# A nanobody interface on MOCS2A

The target is MOCS2A from the spider genus Caerostris, the small sulfur-carrying subunit of molybdopterin synthase. The sequence used here may cover only one domain.

Target sequence: MQDDKVCVKLLFFAKARELMEKHEMETLFPPGPYNLRSLLLQIFKVCENLQPIAENIILAINEDYIDKMKKIILKDGDEIAVIPPLSGG

Starting nanobody: QVQLAETGGGLVQPGGARTLSCAASESVSRFIILGWYRQAPGKPRELVAEILGGGDINYGDSLKGRFTISRDNAANTVNLQMNNLAPEDTALYYCNAIRFPSSEEVDYWGQGTQVTVSS

Structure prediction before any mutation:
Amino acid sequence: MQDDKVCVKLLFFAKARELMEKHEMETLFPPGPYNLRSLLLQIFKVCENLQPIAENIILAINEDYIDKMKKIILKDGDEIAVIPPLSGG
Amino acid sequence: QVQLAETGGGLVQPGGARTLSCAASESVSRFIILGWYRQAPGKPRELVAEILGGGDINYGDSLKGRFTISRDNAANTVNLQMNNLAPEDTALYYCNAIRFPSSEEVDYWGQGTQVTVSS
Repeated sequence: MQDDKVCVKLLFFAKARELMEKHEMETLFPPGPYNLRSLLLQIFKVCENLQPIAENIILAINEDYIDKMKKIILKDGDEIAVIPPLSGG
Repeated sequence: QVQLAETGGGLVQPGGARTLSCAASESVSRFIILGWYRQAPGKPRELVAEILGGGDINYGDSLKGRFTISRDNAANTVNLQMNNLAPEDTALYYCNAIRFPSSEEVDYWGQGTQVTVSS
């Protein structure tokens, strides 16, 4: 069971970095497949400190924004950017 | 414990419109998913609309265009605007929210509000 997990790197920007108190983190995700909905749920399960910005968070994988219509297959070493909206400050 | 309270149901004429509102006991901005479901008698509960974190919206089959979901952070509500209602829209409408306290996914449901479209 657990040997199927995928090692991903989460990258935290702006308010997300402040809330997580780090700018990146390696972690194991279940193998998927994912869509935008299930990926959001998995990230918040691992990163509960992000809850204050849940409404406005945007995800990108390997520098590309996620197309909600497509299935997401994660691979070892994929980078998932956690991007809150930029405030005027 | 999060509590959700739906309002806005009632009797509506065919072709009419109705806005349902769901008030949450915590800020709606803290939930990763907010949504509305409905259940007609003798049928399974089905998704009407949901808002994902980041603002993307999913609608149930054939409901996009007639139904619109929105979040109102000032009123602390999630709202469902329903237009051009027909008898087949008669159902009990439920608010749903997903919040991740700590290490566990937890779904919250309201008690529902009835919408009845007369013939």

The site is mostly helical. Target Leu36, Leu40, Leu41 and Phe44 form a hydrophobic face, bordered by Arg37, Lys45, Glu48, Gln51, Glu55 and Lys68. Residues are numbered sequentially along each chain, not by an antibody scheme, and every mutation is in the nanobody. All structures and binding effects here are computed, not measured.

## CDR3 and CDR1 near target Glu48 and Gln51

Round 1 makes Ser102→Lys in CDR3, where the serine's backbone hydrogen-bonds to target Glu48. The variant probably binds less strongly, and its position on the target becomes uncertain. Lysine could in principle pair with the glutamate, but a nearby opposite charge does not guarantee a salt bridge.

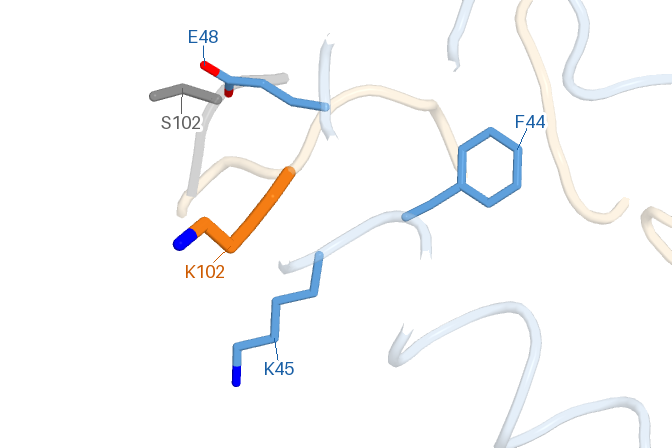
Ser102→Lys laid onto the earlier pose near target Phe44, Lys45 and Glu48, with the old side chain gray, the new one orange and target residues blue. These views use one predicted model apiece and draw its polar contacts as dashes; the text goes by what most predictions agree on, which may be fewer bonds.

Round 2 tries Ser102→Arg at the same backbone contact with target Glu48. This mutation is predicted to hurt binding, and again no reliable docking emerges. Both results suggest that a long, positive side chain suits this spot less well than serine.

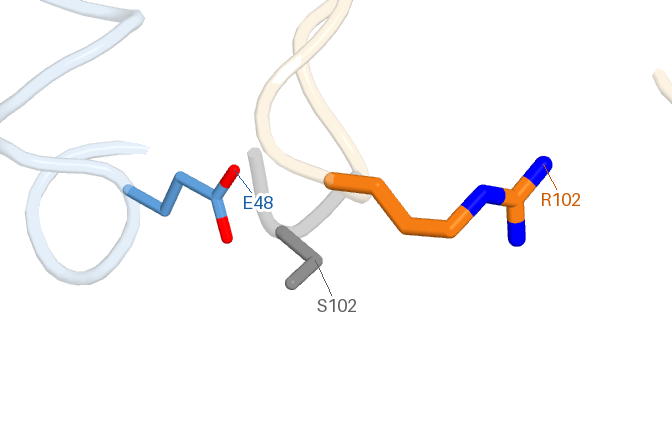
Ser102→Arg beside target Glu48.

Round 3 combines Arg30→Ser/Arg99→Thr. In CDR1, Arg30 grazes target Gln51, Pro52 and Ala54, while Arg99 in CDR3 rests against target Gln51. The variant's predicted binding underperforms the running best. Its placement is unresolved, and neither mutation can be singled out.

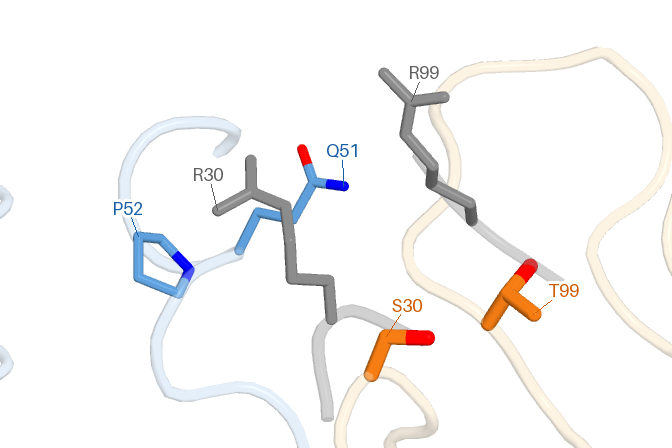
Arg30→Ser/Arg99→Thr near target Gln51 and Pro52.

Round 4 makes Phe31→Asn, replacing a CDR1 ring that only brushes target Ala54 and Glu55. The modelled complex appears less stable than the running best, with no dependable pose. Such light contacts do not explain the loss; the ring may support the loop's own shape.

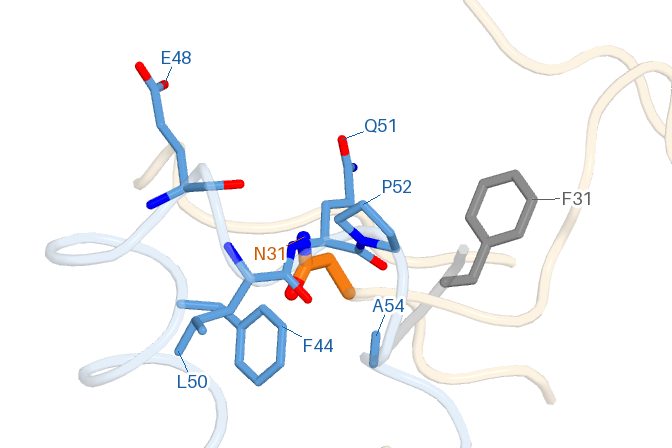
Phe31→Asn laid onto the earlier pose near target Gln51, Pro52 and Ala54.

Round 5 makes Arg99→Ser alone, shortening the side chain that lies against target Gln51. The variant probably binds much more strongly and becomes the running best. Ser99 hardly reaches that glutamine, but binder Ser103 gains a hydrogen bond to target Glu48. Removing arginine's bulk may let CDR3 settle better, though round 3 shows that shortening it does not help in every combination.

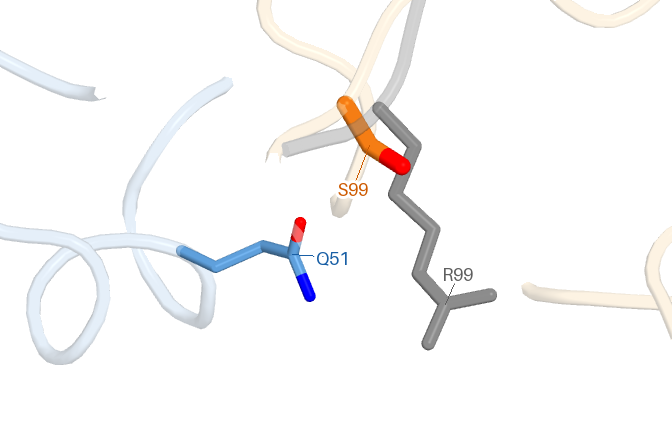
Arg99→Ser beside target Gln51.

## The hydrophobic face and its charged rim

Round 6 makes Gly53→Ala in CDR2, where glycine sits loosely by target Leu40, Ala54, Glu55 and Ile57. The mutation is predicted to help binding and is carried forward. The new methyl group nestles against target Leu40, Phe44 and Ala54, plausibly filling a small hydrophobic gap. Binder Leu52 now reaches target Leu40 too, and binder Gly54 trades its backbone hydrogen bond with target Ile57 for one with target Ala54.

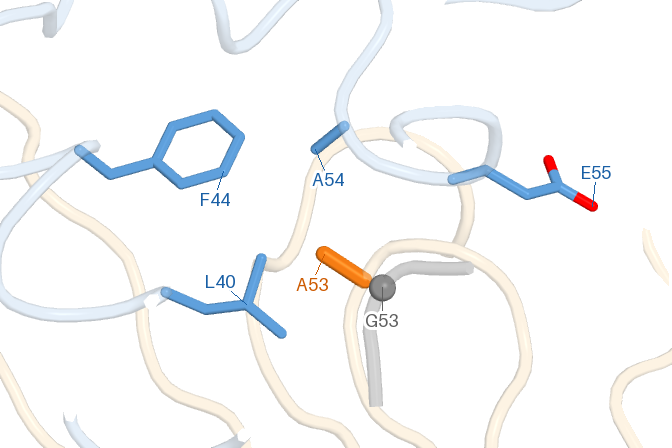
Gly53→Ala among target Leu40, Phe44, Ala54 and Glu55.

Round 7 makes Leu52→Arg, changing a residue that lies across target Leu36, Arg37 and Leu40. The variant's computed binding underperforms the running best by a wide margin, and it cannot be placed reliably. The likely cost is losing a nonpolar fit while bringing positive charge close to target Arg37.

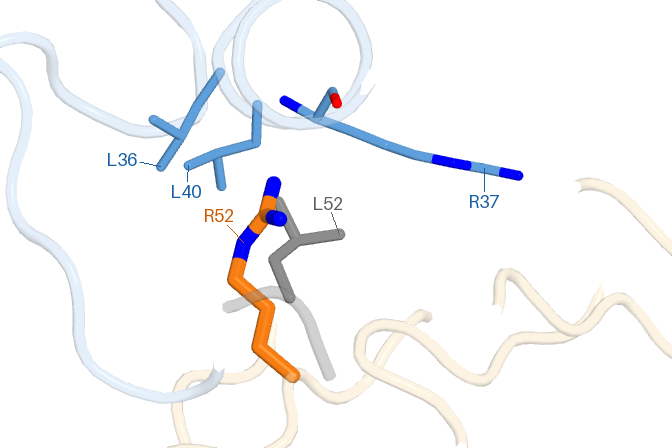
Leu52→Arg by target Leu36, Arg37 and Leu40.

Round 8 pairs Ile57→Asp/Phe100→Leu. Binder Ile57 makes a backbone hydrogen bond to target Lys68. Phe100 covers target Leu41, Phe44 and Lys45, with a backbone bond to target Gln51. The modelled complex appears less stable than the running best.

Both backbone bonds survive, and Asp57 adds a salt bridge to target Lys68, although binder Lys64 also approaches that like charge. Leu100 keeps its packing against target Lys45 but loses Leu41 and Phe44. Lost aromatic coverage may outweigh the new ion pair, but the mutations are not tested separately.

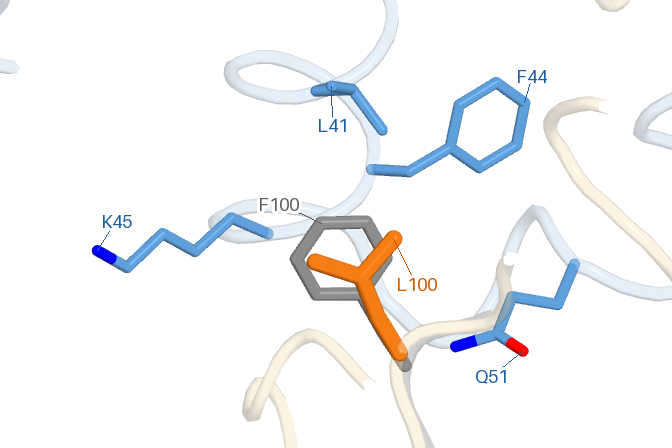
Phe100→Leu by target Leu41, Phe44, Lys45 and Gln51.

Round 9 makes Ser103→Glu, where serine hydrogen-bonds to target Glu48 through both backbone and side chain. The variant probably binds about as strongly, and the running best stays. The backbone bond persists, while the side-chain bond gives way to neighbouring negative charges. This suggests that the serine hydroxyl is dispensable and cannot by itself explain round 5.

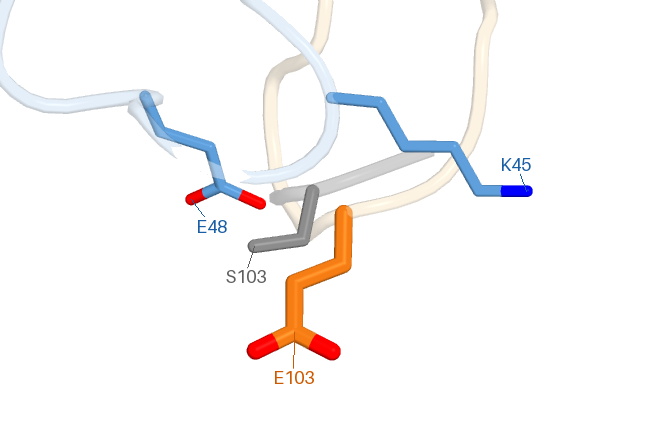
Ser103→Glu near target Lys45 and Glu48.

Round 10 makes Ile33→Ser, at a CDR1 residue seated against target Arg37 and Leu41. The mutation is predicted to hurt binding severely, leaving the docking uncertain. A small polar group probably cannot replace isoleucine's cover of the leucine and of the arginine's hydrocarbon stem.

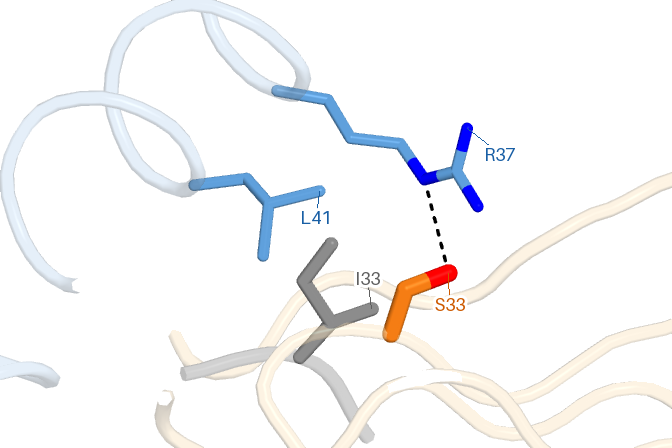
Ile33→Ser beside target Arg37 and Leu41.

## Along the CDR2 loop

Round 11 makes Gly54→Glu, where glycine forms backbone-to-backbone hydrogen bonds with target Ala54 and Glu55. The variant's predicted binding falls far below the running best, and no trustworthy pose is found. Such close pairing may leave no room for a side chain, and an acid could also repel target Glu55.

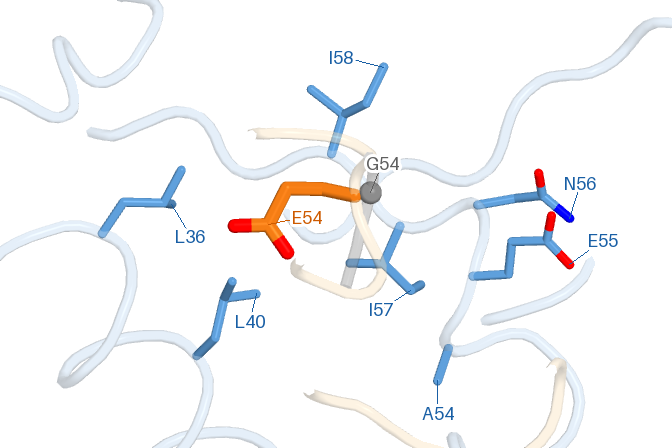
Gly54→Glu laid onto the earlier pose near target Ala54, Glu55, Asn56 and Ile57.

Round 12 combines Gly55→Arg/Glu105→Leu. Binder Gly55 lightly touches target Glu55, and Glu105 in CDR3 skims target Leu41. The modelled complex appears much less stable than the running best. Arg55 now leans on target Ile58 and Leu105 on target Leu41, while binder Arg30 loses its packing against target Pro52. These contacts do not explain so large a drop; the loop may need its glycine, but either mutation could be responsible.

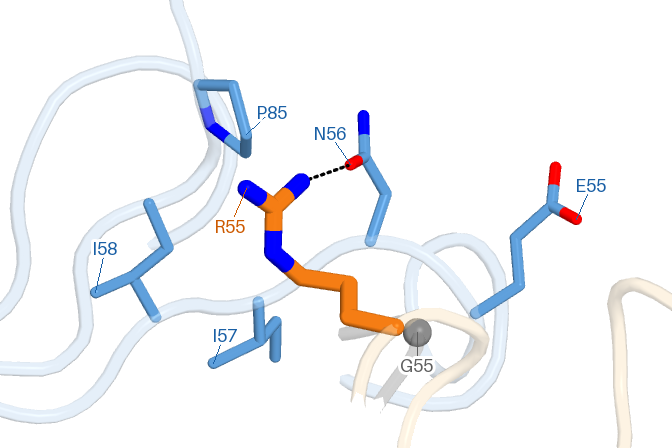
Gly55→Arg near target Glu55, Asn56, Ile57 and Ile58.

Round 13 makes Asn58→Tyr, at a residue in slight contact with target Lys68. The variant probably binds much less strongly. Yet the tyrosine lies against that lysine and hydrogen-bonds to its backbone. The contacts leave the result unexplained, a reminder that adding interactions need not improve an interface.

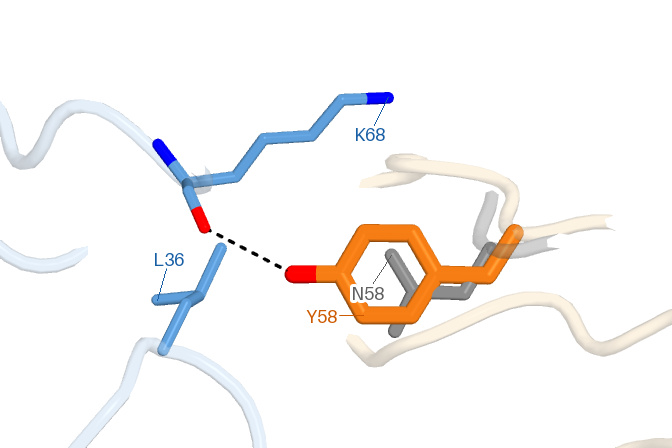
Asn58→Tyr near target Leu36 and Lys68.

Round 14 pairs Leu52→Gly/Ser99→Gly. Leu52 spans target Leu36, Arg37 and Leu40, whereas Ser99 just reaches target Gln51. Together the mutations are predicted to hurt binding greatly, and the pose is unresolved. Stripping away the leucine is a plausible cause, consistent with round 7, but a looser CDR3 could contribute.

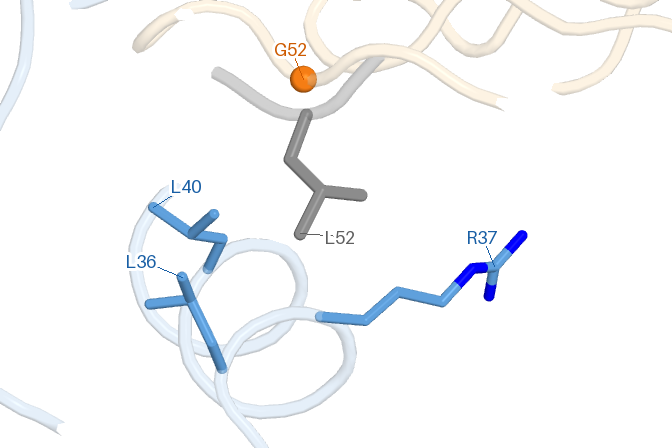
Leu52→Gly laid onto the earlier pose by target Leu36, Arg37 and Leu40.

## Around target Phe44 and Ala54

Round 15 makes Ile32→Val in CDR1, where isoleucine now contacts target Leu41 and Phe44. The variant's predicted binding outperforms the running best, and the mutation is kept. Valine stays against Phe44 but withdraws from Leu41. Being one carbon smaller with the same β-branching, it may fit a tight space more easily.

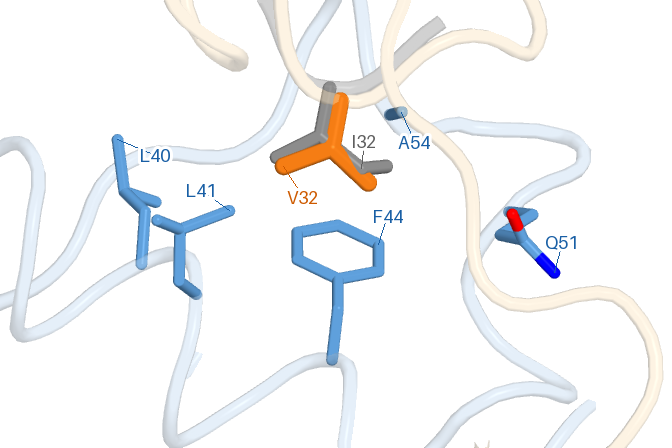
Ile32→Val among target Leu40, Leu41, Phe44, Gln51 and Ala54.

Round 16 combines Arg30→Ser/Pro101→Arg. Arg30 rests on target Pro52, and Pro101 grazes target Glu48 and Gln51. The modelled complex appears more stable than the running best, so both mutations are carried forward. Ser30 only skims target Gln51, Pro52 and Ala54, and Arg101 only brushes target Glu48, so the contacts offer no clear explanation. Arg30→Ser also featured in round 3, with another partner and the opposite outcome; its own effect remains unknown.

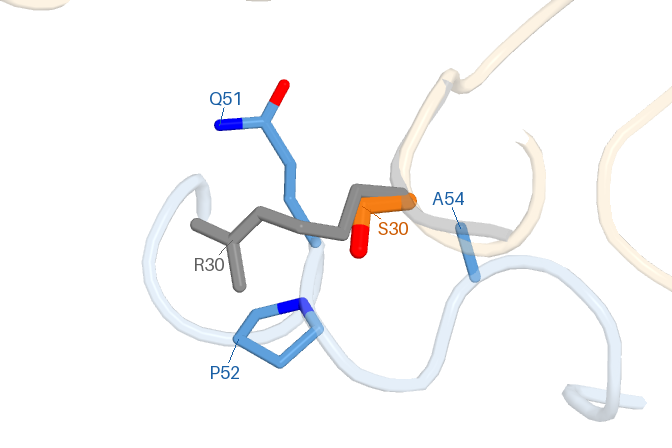
Arg30→Ser near target Gln51, Pro52 and Ala54.

Round 17 makes Gly54→Asp, returning to the backbone pairing with target Ala54 and Glu55. The variant probably binds far less strongly and has no well-defined placement. The shorter acid fares as glutamate does, which could reflect crowding, charge repulsion or a backbone shape that needs glycine.

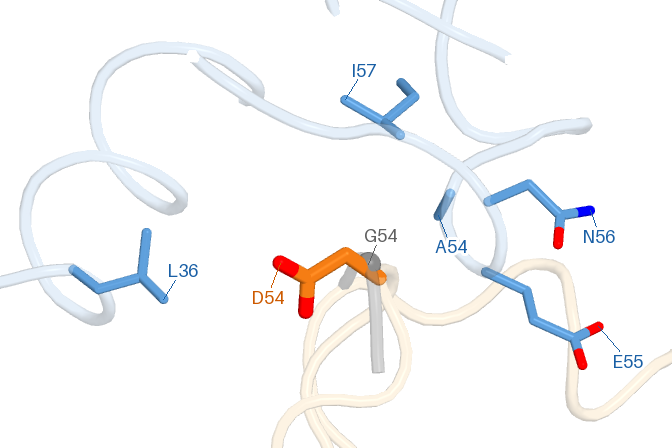
Gly54→Asp laid onto the earlier pose near target Ala54, Glu55, Asn56 and Ile57.

Round 18 makes Ile33→Glu at the contact with target Arg37 and Leu41. The mutation is predicted to hurt binding badly, and the docking is again unreliable. Although glutamate could pair with the arginine, this result and round 10 suggest that the position needs nonpolar bulk.

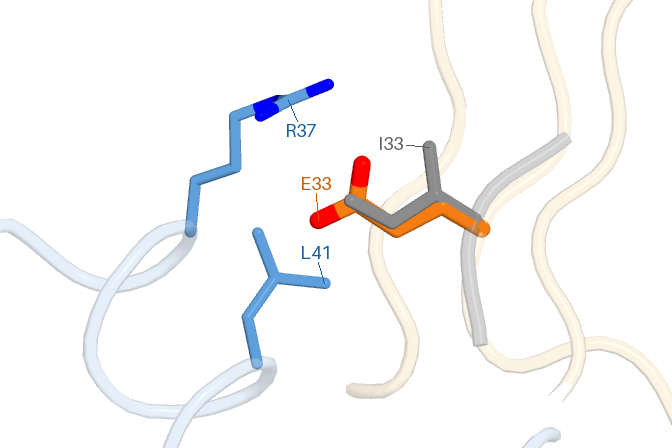
Ile33→Glu beside target Arg37 and Leu41.

Round 19 makes Val32→Leu, where valine now sits against target Phe44 and Gln51. The variant's computed binding underperforms the running best substantially. Leucine keeps those contacts and adds target Leu41, but binder Ala53 loses touch with target Phe44. With valine ranking above both isoleucine and leucine, the larger side chains probably crowd this space.

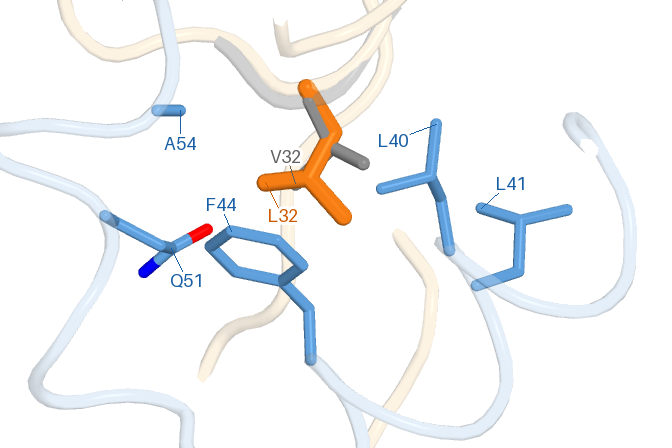
Val32→Leu among target Leu40, Leu41, Phe44, Gln51 and Ala54.

## The assembled interface

The best design overall comes from round 16 and carries Arg30→Ser/Ile32→Val/Gly53→Ala/Arg99→Ser/Pro101→Arg. It is predicted to bind far better than the starting nanobody, with a confidently modelled interface.

Final nanobody: QVQLAETGGGLVQPGGARTLSCAASESVSSFVILGWYRQAPGKPRELVAEILAGGDINYGDSLKGRFTISRDNAANTVNLQMNNLAPEDTALYYCNAISFRSSEEVDYWGQGTQVTVSS

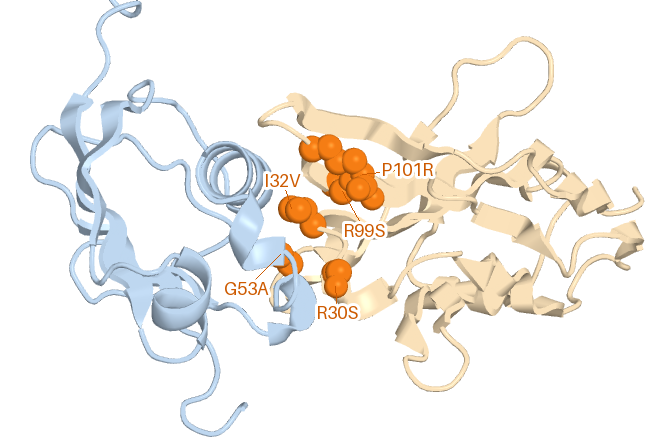
The final complex, with the target pale blue, the binder pale orange and side chains that differ from the start as orange spheres.

The predictions favor closely fitted nonpolar side chains over the target's hydrophobic face. Binder Leu52 covers target Leu36 and Leu40, and binder Ile33 covers target Leu41. Around target Phe44, the binder does best with a compact Val32 and a small Ala53, alongside the ring of Phe100, whose role is not tested alone.

At the rim, the favored design keeps binder Gly54 paired with the target backbone and the backbones of binder Ser102 and Ser103 bonded to target Glu48. Serine is preferred to arginine at binder position 99, and asparagine to tyrosine at 58. Salt bridges from binder Glu50 to target Arg37 and from binder Arg71 to target Glu55 are present in both the starting and final designs, though never tested.

The predictions argue against polar or charged replacements at binder positions 33 and 52, acids at 54, long positive side chains at 102, leucine at 32 and asparagine at 31. On this target, they reward a snug fit more consistently than added charges or extra contacts.